Side-chain changes in a minibinder against a halobacterial metallophosphoesterase

The binder covers a surface of a Halobacteria metallophosphoesterase made up of an exposed strand edge, neighboring hydrophobic side chains and polar loops. The first strand of the 67-residue minibinder pairs with that edge, and a helix lies alongside. All structures and binding outcomes here are computed predictions, with no measurements behind them.

Target sequence: MIYVVSDLHLEHGNIIEYCDRPFESVGEMNRTLVENWNDVVGPNDTVLFLGDLVPFEDREHVVLNWLDELEGTIVFVEGNHDEAIPITSHEFLTYETTNVDLYLTHYPRDIPDDWNGWGIYGHHHNNDVERYPFVDPAKRRINASVELVGFEPVPIPELVGYIEEKRHLVVRPGTEREDALQSSL

Starting binder, the initial baseline: SDDDEEETVRLHFPKLGMTVEMTVIEDADGDVTISLDVTIEGDELSDEQLRIAESAMDLLIDMWASQ

Computed backbone of the complex, before any changes:
Amino acid sequence: MIYVVSDLHLEHGNIIEYCDRPFESVGEMNRTLVENWNDVVGPNDTVLFLGDLVPFEDREHVVLNWLDELEGTIVFVEGNHDEAIPITSHEFLTYETTNVDLYLTHYPRDIPDDWNGWGIYGHHHNNDVERYPFVDPAKRRINASVELVGFEPVPIPELVGYIEEKRHLVVRPGTEREDALQSSL
Amino acid sequence: SDDDEEETVRLHFPKLGMTVEMTVIEDADGDVTISLDVTIEGDELSDEQLRIAESAMDLLIDMWASQ
Repeated sequence: MIYVVSDLHLEHGNIIEYCDRPFESVGEMNRTLVENWNDVVGPNDTVLFLGDLVPFEDREHVVLNWLDELEGTIVFVEGNHDEAIPITSHEFLTYETTNVDLYLTHYPRDIPDDWNGWGIYGHHHNNDVERYPFVDPAKRRINASVELVGFEPVPIPELVGYIEEKRHLVVRPGTEREDALQSSL
Repeated sequence: SDDDEEETVRLHFPKLGMTVEMTVIEDADGDVTISLDVTIEGDELSDEQLRIAESAMDLLIDMWASQ
């Protein structure tokens, strides 16, 4: 299976308040995010990770320790290149099919203006869901920030389903993705 | 329903100059052909780059087999 997720912000205690994440501590947040990932991602699966695993600084040993706890093969997309990280990072990825073309990157502004397919990005979290909603069919964009996808990696076939159905999905702070799916009907 | 069905899925890794592509063709008799292609711009891949390419191929196969 191919999954997408972005912006885990492991070890970032302040993100809990900034993004209204439902955790009491950074320890609980880290544990829950890793458990949620490992509950859906198996050793033969791949995650397209759209950046900001540990958001502060080049602490190679911290990044490696967290990568060791996450199941599957991780394809790391980063907004800024970090040569100190011992895994290969990418500026963007494309996922192209007969019916749906995806441009996957960290910053939505890095999606080319002449891209005729859909863009999937992170970075914006749930901070401006009117401008950067989970699924925006008018702009052909998906915000895969962890707060909008239910704090777990989301399978690409699910995202493609929303694209084909032309869903407009807004996941507000303090609501769950399942509630937003019901309300959009 | 009498024509060949073709599905193509690809992952493009621009920094590596690498593309992983899987094409699945089902003919009218129900026979399936799978083609896996890795295209690179450079001369050789690092061990990490090779692992990414192999994971991408395994992933594309797994997605198809899980249908």

The first candidate combines Arg10Lys and Phe13Ala in the binder's strand. Arg10 forms a backbone hydrogen bond and a salt bridge with target Glu96, while Phe13 rests against target Val75, His90 and Leu93. The candidate ranks lower and has no reliable modelled placement. Losing the aromatic ring is a plausible cause, although neither change is tested alone.

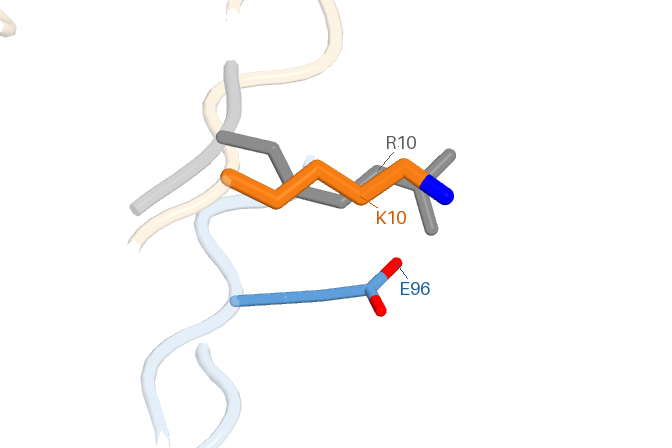
Arg10Lys beside target Glu96, with the old side chain gray, the new one orange and target residues blue. The close-ups each come from a single predicted structure, whose polar contacts are dashed; the text counts only contacts that most of the models share.

The next candidate carries Val9Thr, Asp29Glu and Leu60Ile. Val9 lies against target Tyr95 and Thr97, whereas loop residue Asp29 and helix residue Leu60 make no consistent contact. Predicted binding is much stronger, and all three changes enter the baseline. Thr9 keeps both partners, Ile60 grazes target Tyr95, Glu29 stays clear, and binder Lys15 gains target Thr88. Threonine's strand-favoring branch and hydroxyl may suit these polar neighbors, but the contacts hardly explain so large a gain.

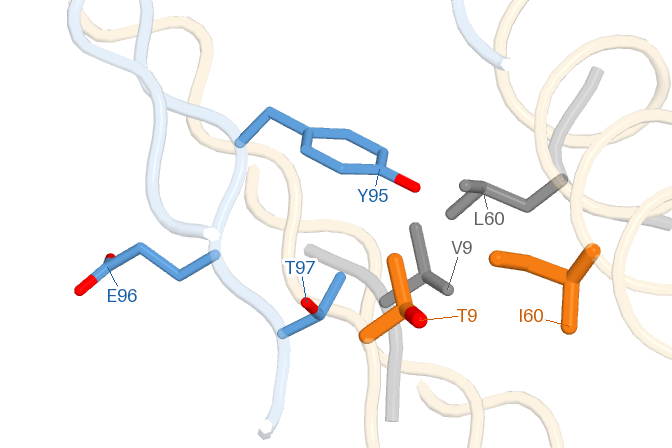
Val9Thr and Leu60Ile near target Tyr95, Glu96 and Thr97.

Glu6Val and His12Lys both alter the strand, where Glu6 has no regular partner and His12 pairs with the backbone of target Thr94. The modelled interaction gets much weaker. Lys12 keeps the pairing and adds a salt bridge to target Glu96, but binder Ser55 loses contacts with target Thr46, and binder Lys15 leaves target Ser89. These losses may outweigh the new charge pair.

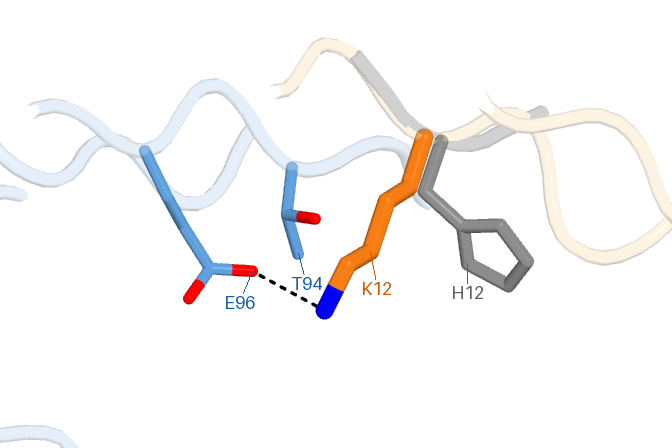
His12Lys with target Thr94 and Glu96.

Pro14Ile and Lys15Phe change the loop after the strand. Pro14 sits against target Phe92, and Lys15 against target Thr88, Ser89 and His90. The predicted effect is strongly negative, with no dependable binding arrangement. The loop may need proline's rigidity or lack room for phenylalanine.

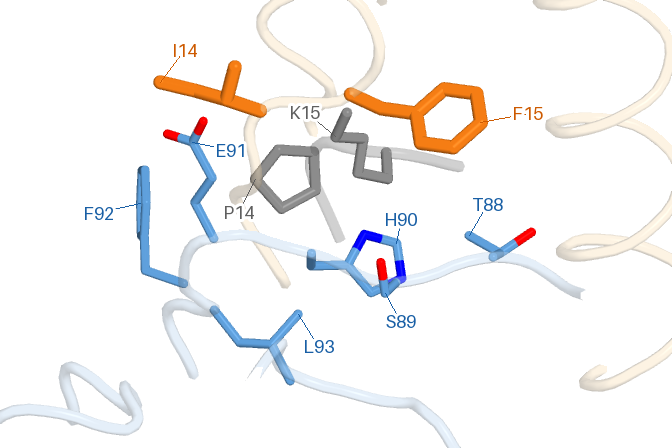
Pro14Ile and Lys15Phe along target residues Thr88 to Leu93.

Pro14Gln replaces the same proline, together with Leu59Ile and Met63Ile in the helix. Leu59 touches target Met1, Ile2, Tyr95, Ile156 and Pro157, and Met63 touches target Pro157 and Val160. This candidate ranks far lower and cannot be placed with confidence. Isoleucine branches close to the backbone, which may disturb the helix and its fit.

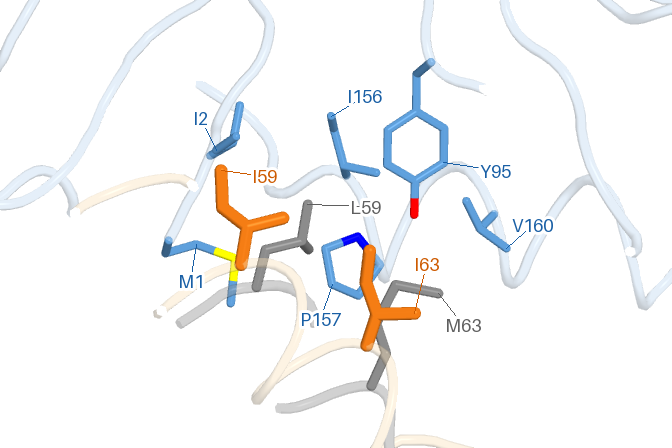
Leu59Ile and Met63Ile, overlaid on the baseline pose, near target Met1, Ile2 and Pro157.

Arg10Leu, Phe13Tyr and Leu59Met span strand and helix. In the baseline, Arg10 pairs with the backbone of target Glu96, Phe13 covers target Val75 and Leu93, and Leu59 meets the patch around target Ile2. The set is predicted to impair binding severely, and the binder's position becomes uncertain. One possible cost is a tyrosine hydroxyl among nonpolar side chains.

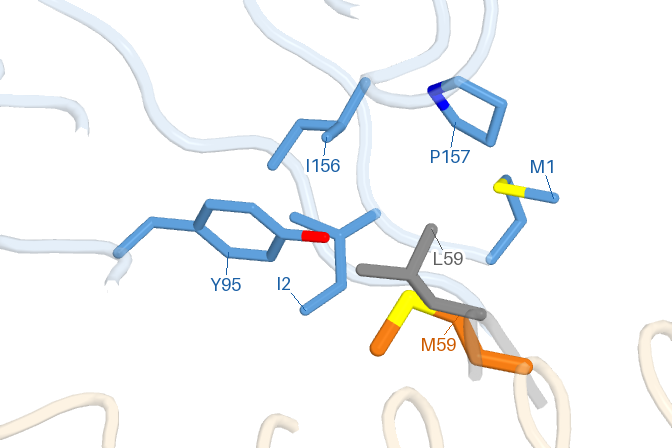
Leu59Met, overlaid on the baseline pose, near target Ile2, Tyr95 and Ile156.

Arg10Asn and Arg51Leu remove the strand arginine opposite target Glu96 and a helix arginine that hydrogen-bonds to target Thr73. Predicted binding is far weaker, without a well-defined complex. Leucine cannot supply a side-chain hydrogen bond and asparagine is a poor strand former, so either could contribute.

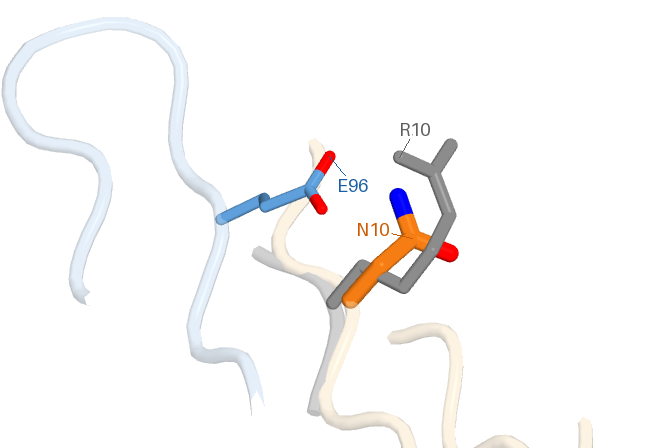
Arg10Asn opposite target Glu96.

Another candidate joins Leu11Thr, Arg51Asn and Asp58Ile. Strand residue Leu11 leans on target Tyr95, Arg51 bonds to target Thr73, and helix residue Asp58 brushes target Met1. It ranks much lower, and its placement is unreliable. The smaller residues at 11 and 51 may fall short of their partners.

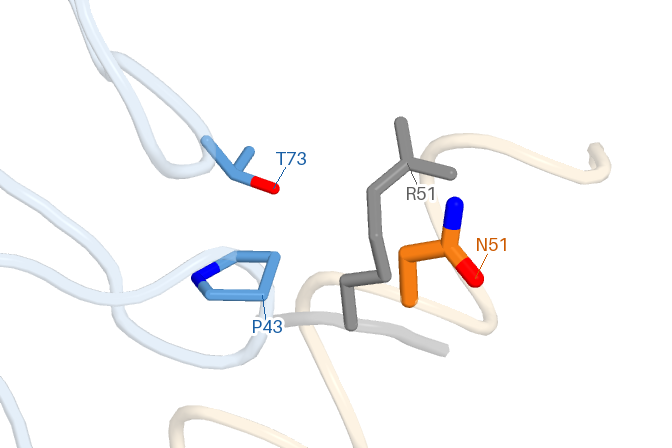
Arg51Asn, overlaid on the baseline pose, near target Pro43 and Thr73.

Thr8Ile changes a strand residue that skims target Glu96, Thr97 and Thr98, while Ile52Val shortens a helix residue resting on target Thr73 and Val75. The modelled interaction weakens sharply, leaving no trustworthy pose. Losing a hydroxyl and some hydrophobic bulk may matter, though the contacts do not explain the size of the drop.

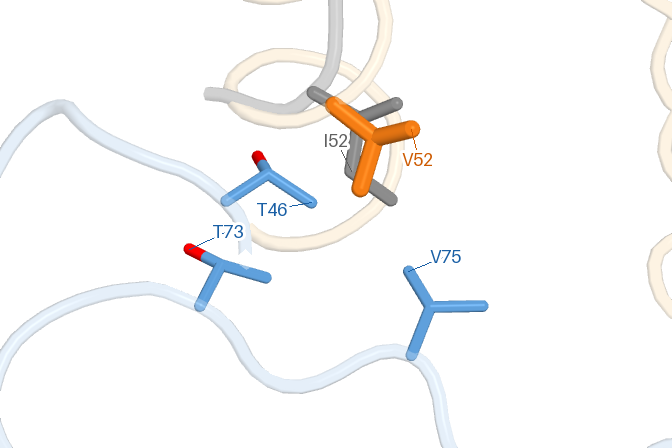
Ile52Val near target Thr46, Thr73 and Val75.

Thr9Lys and Arg51Phe replace the threonine against target Tyr95 and Thr97 and the arginine bonded to target Thr73. The predicted effect is large and negative, and the binding mode is unresolved. A long, charged lysine may fit poorly where compact valine and threonine both sit.

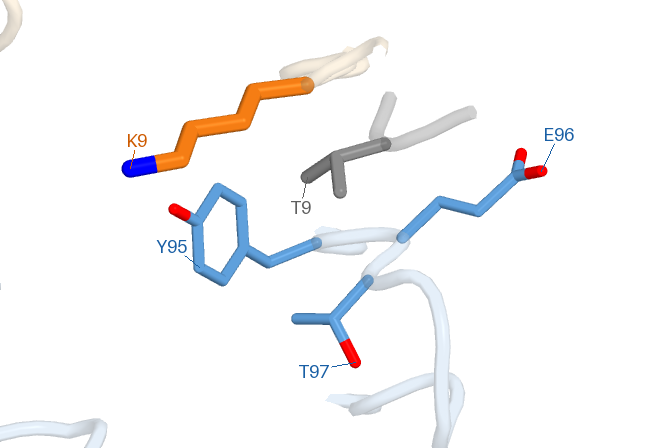
Thr9Lys beside target Tyr95, Glu96 and Thr97.

In the binder loop, Pro14Asp and Leu16Ile alter the proline on target Phe92 and the leucine on target Thr88 and His90. Predicted binding is about the same, and the baseline is kept. Both new residues only graze target His90, binder His12 loses its pairing with target Thr94, and binder Asp58 nears the like-charged target Asp45. A new hydrogen bond from the backbone of binder Lys15 to target His90 may compensate.

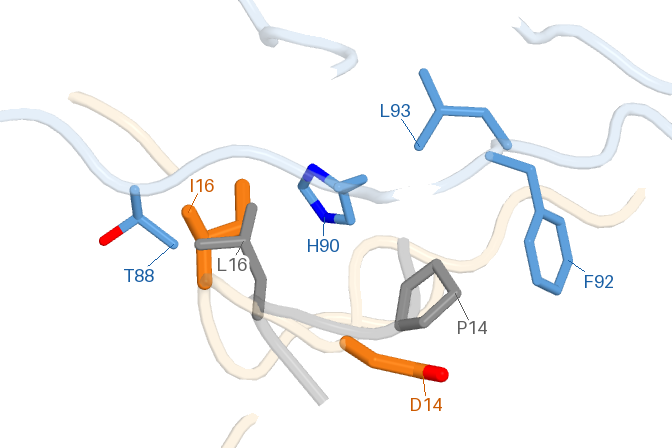
Pro14Asp and Leu16Ile near target Thr88, His90 and Phe92.

Arg10Met, Phe13Leu and Asp62Met affect the arginine paired with target Glu96, the ring on target Val75 and Leu93, and a helix aspartate against target Met1. The candidate ranks far lower. Those contacts persist, Met62 reaches target Pro157, and binder Thr8 and Lys15 gain backbone hydrogen bonds. However, binder Thr9 loses target Thr97, and binder Arg51 its bond to target Thr73. Leucine may fill the ring's site less well, but the contacts give no clear explanation.

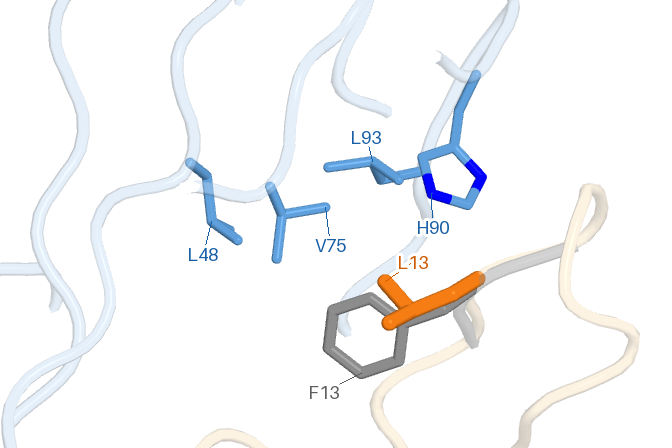
Phe13Leu among target Leu48, Val75, His90 and Leu93.

Leu11Lys comes with Ser55Pro. Leu11 contacts target Tyr95, while helix residue Ser55 touches target Ile2 and hydrogen-bonds to target Asn44 and Thr46. Together they are predicted to impair binding greatly, and no convincing complex emerges. Proline probably distorts the helix, and lysine may bury a charge.

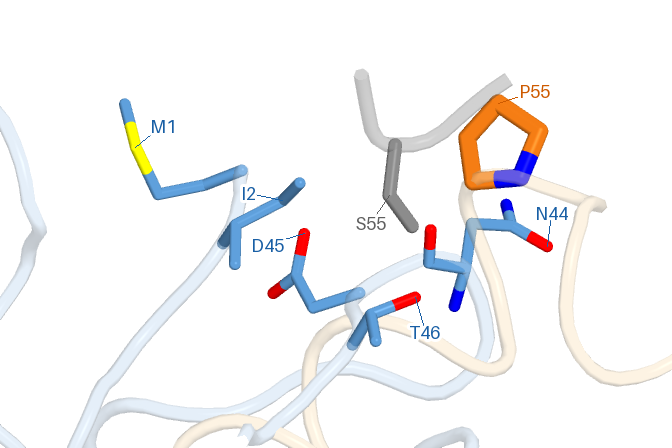
Ser55Pro, overlaid on the baseline pose, near target Ile2, Asn44 and Thr46.

Pro14Met and Lys15Gln replace the loop residues on target Phe92 and on target Thr88 to His90. The modelled interaction gets weaker. The binder shifts, with Gln15 bonding to target Thr94 and Met14 just reaching target Thr94 and Glu96. Binder Arg10 pairs with target Thr98 instead of Glu96, and binder Thr9 loses both partners, suggesting a less favorable alignment of the strands.

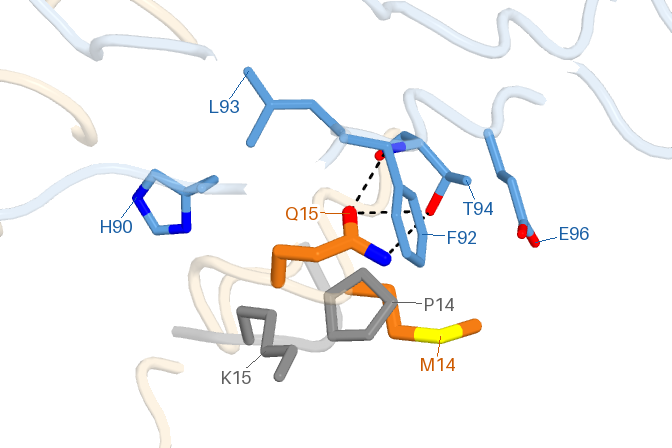
Pro14Met and Lys15Gln near target Phe92, Thr94 and Glu96, with the baseline overlaid on the new pose.

His12Asp and Phe13Val change the strand where it pairs with target Thr94 and covers target Val75 and Leu93. Predicted binding is much weaker, with no secure placement. Aspartate may repel target Glu96, and valine may leave the hydrophobic site underfilled.

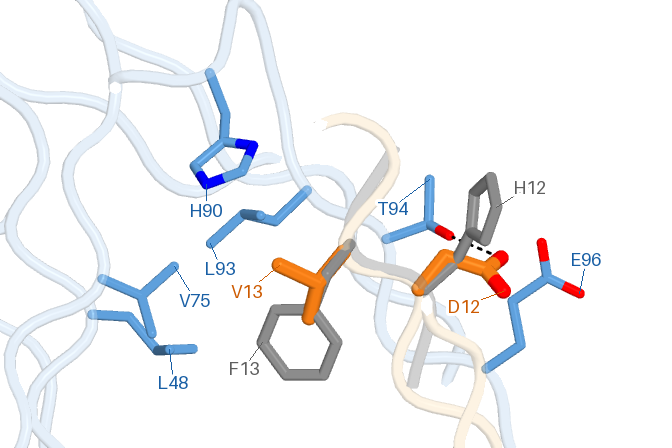
His12Asp and Phe13Val near target Val75, Leu93, Thr94 and Glu96.

Ser55Ala and Leu59Ser lie one helical turn apart. Ser55 bonds to target Asn44 and Thr46, and Leu59 contacts the hydrophobic group including target Ile2, Ile156 and Pro157. The pair is predicted to improve binding greatly and joins the baseline. Ser59 hydrogen-bonds to the backbones of target Met1, Asn44 and Thr46 and to the Thr46 side chain. Ala55 rests on target Thr73 and bonds through its backbone to target Thr46. Binder Thr8 now pairs with target Thr98 and binder Leu11 reaches target Leu48, although binder Arg51 and Ile52 lose contacts with target Thr73. Smaller side chains and a relocated hydroxyl probably let the helix seat better, but neither change can be credited alone.

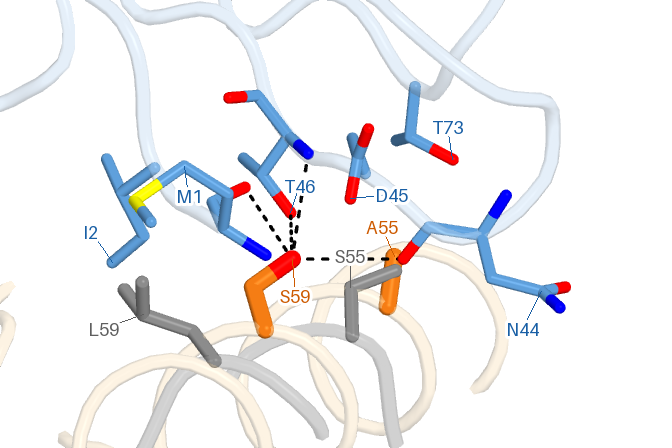
Ser55Ala and Leu59Ser near target Met1, Asn44, Thr46 and Thr73, with the earlier binder overlaid on the new pose.

Ala55Asp and Ile60Val replace the alanine against target Thr73 and an isoleucine in slight contact with target Ile2. This candidate ranks far lower. Asp55 hydrogen-bonds to target Thr73 but lacks the backbone bond to target Thr46, while Val60 still grazes Ile2. Added bulk and charge at position 55 may unseat the helix.

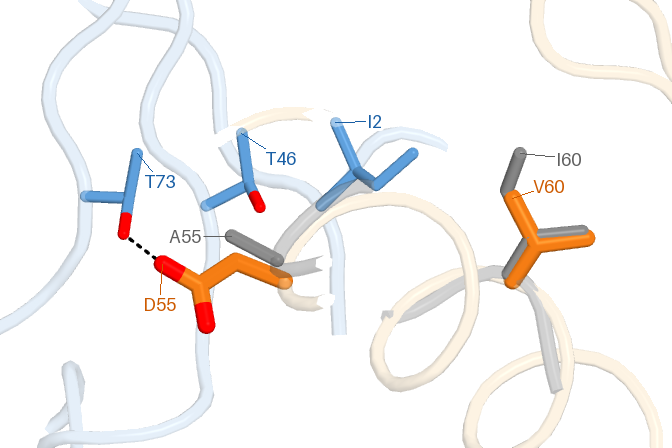
Ala55Asp and Ile60Val near target Ile2, Thr46 and Thr73.

The best design overall carries Val9Thr, Asp29Glu, Ser55Ala, Leu59Ser and Leu60Ile. It ranks far higher than the start, and its interface is modelled with confidence.

Final binder: SDDDEEETTRLHFPKLGMTVEMTVIEDAEGDVTISLDVTIEGDELSDEQLRIAEAAMDSIIDMWASQ

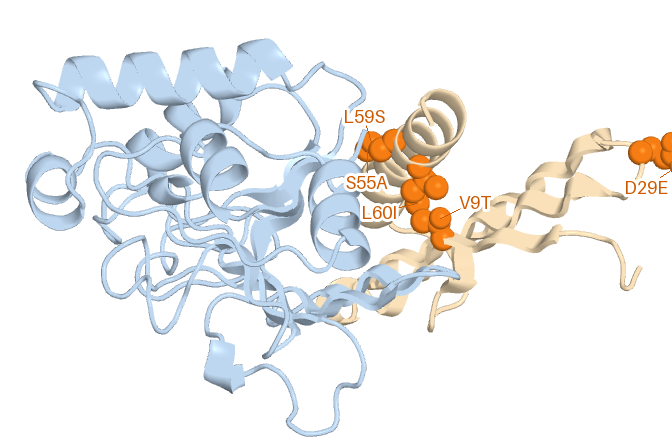
The final complex, with the target pale blue, the binder pale orange and side chains that differ from the start as orange spheres.

The predictions favor a binder strand whose positions 8, 10 and 12 pair with the backbone of target Thr98, Glu96 and Thr94. Between and beside them, they favor a compact branched residue at 9, leucine at 11 against target Leu48 and Tyr95, and phenylalanine at 13 over target Val75, His90 and Leu93. Binder residues 14 to 16 cover target Thr88, His90 and Phe92, and this loop tolerates some substitution, including loss of its proline. On the helix, the preferred combination is a small alanine at 55, a hydrogen-bonding serine at 59 and a hydrophobic methionine at 63 that reaches target Met1, Ile2, Ile156 and Pro157.

Because the changes come in groups, warnings about single positions remain inferences. The predictions disfavor replacing binder Arg10 or Phe13, placing lysine or aspartate on the strand at the sites tried (lysine at 9, 11 and 12, aspartate at 12), putting proline or aspartate at 55, and shifting the strand out of alignment.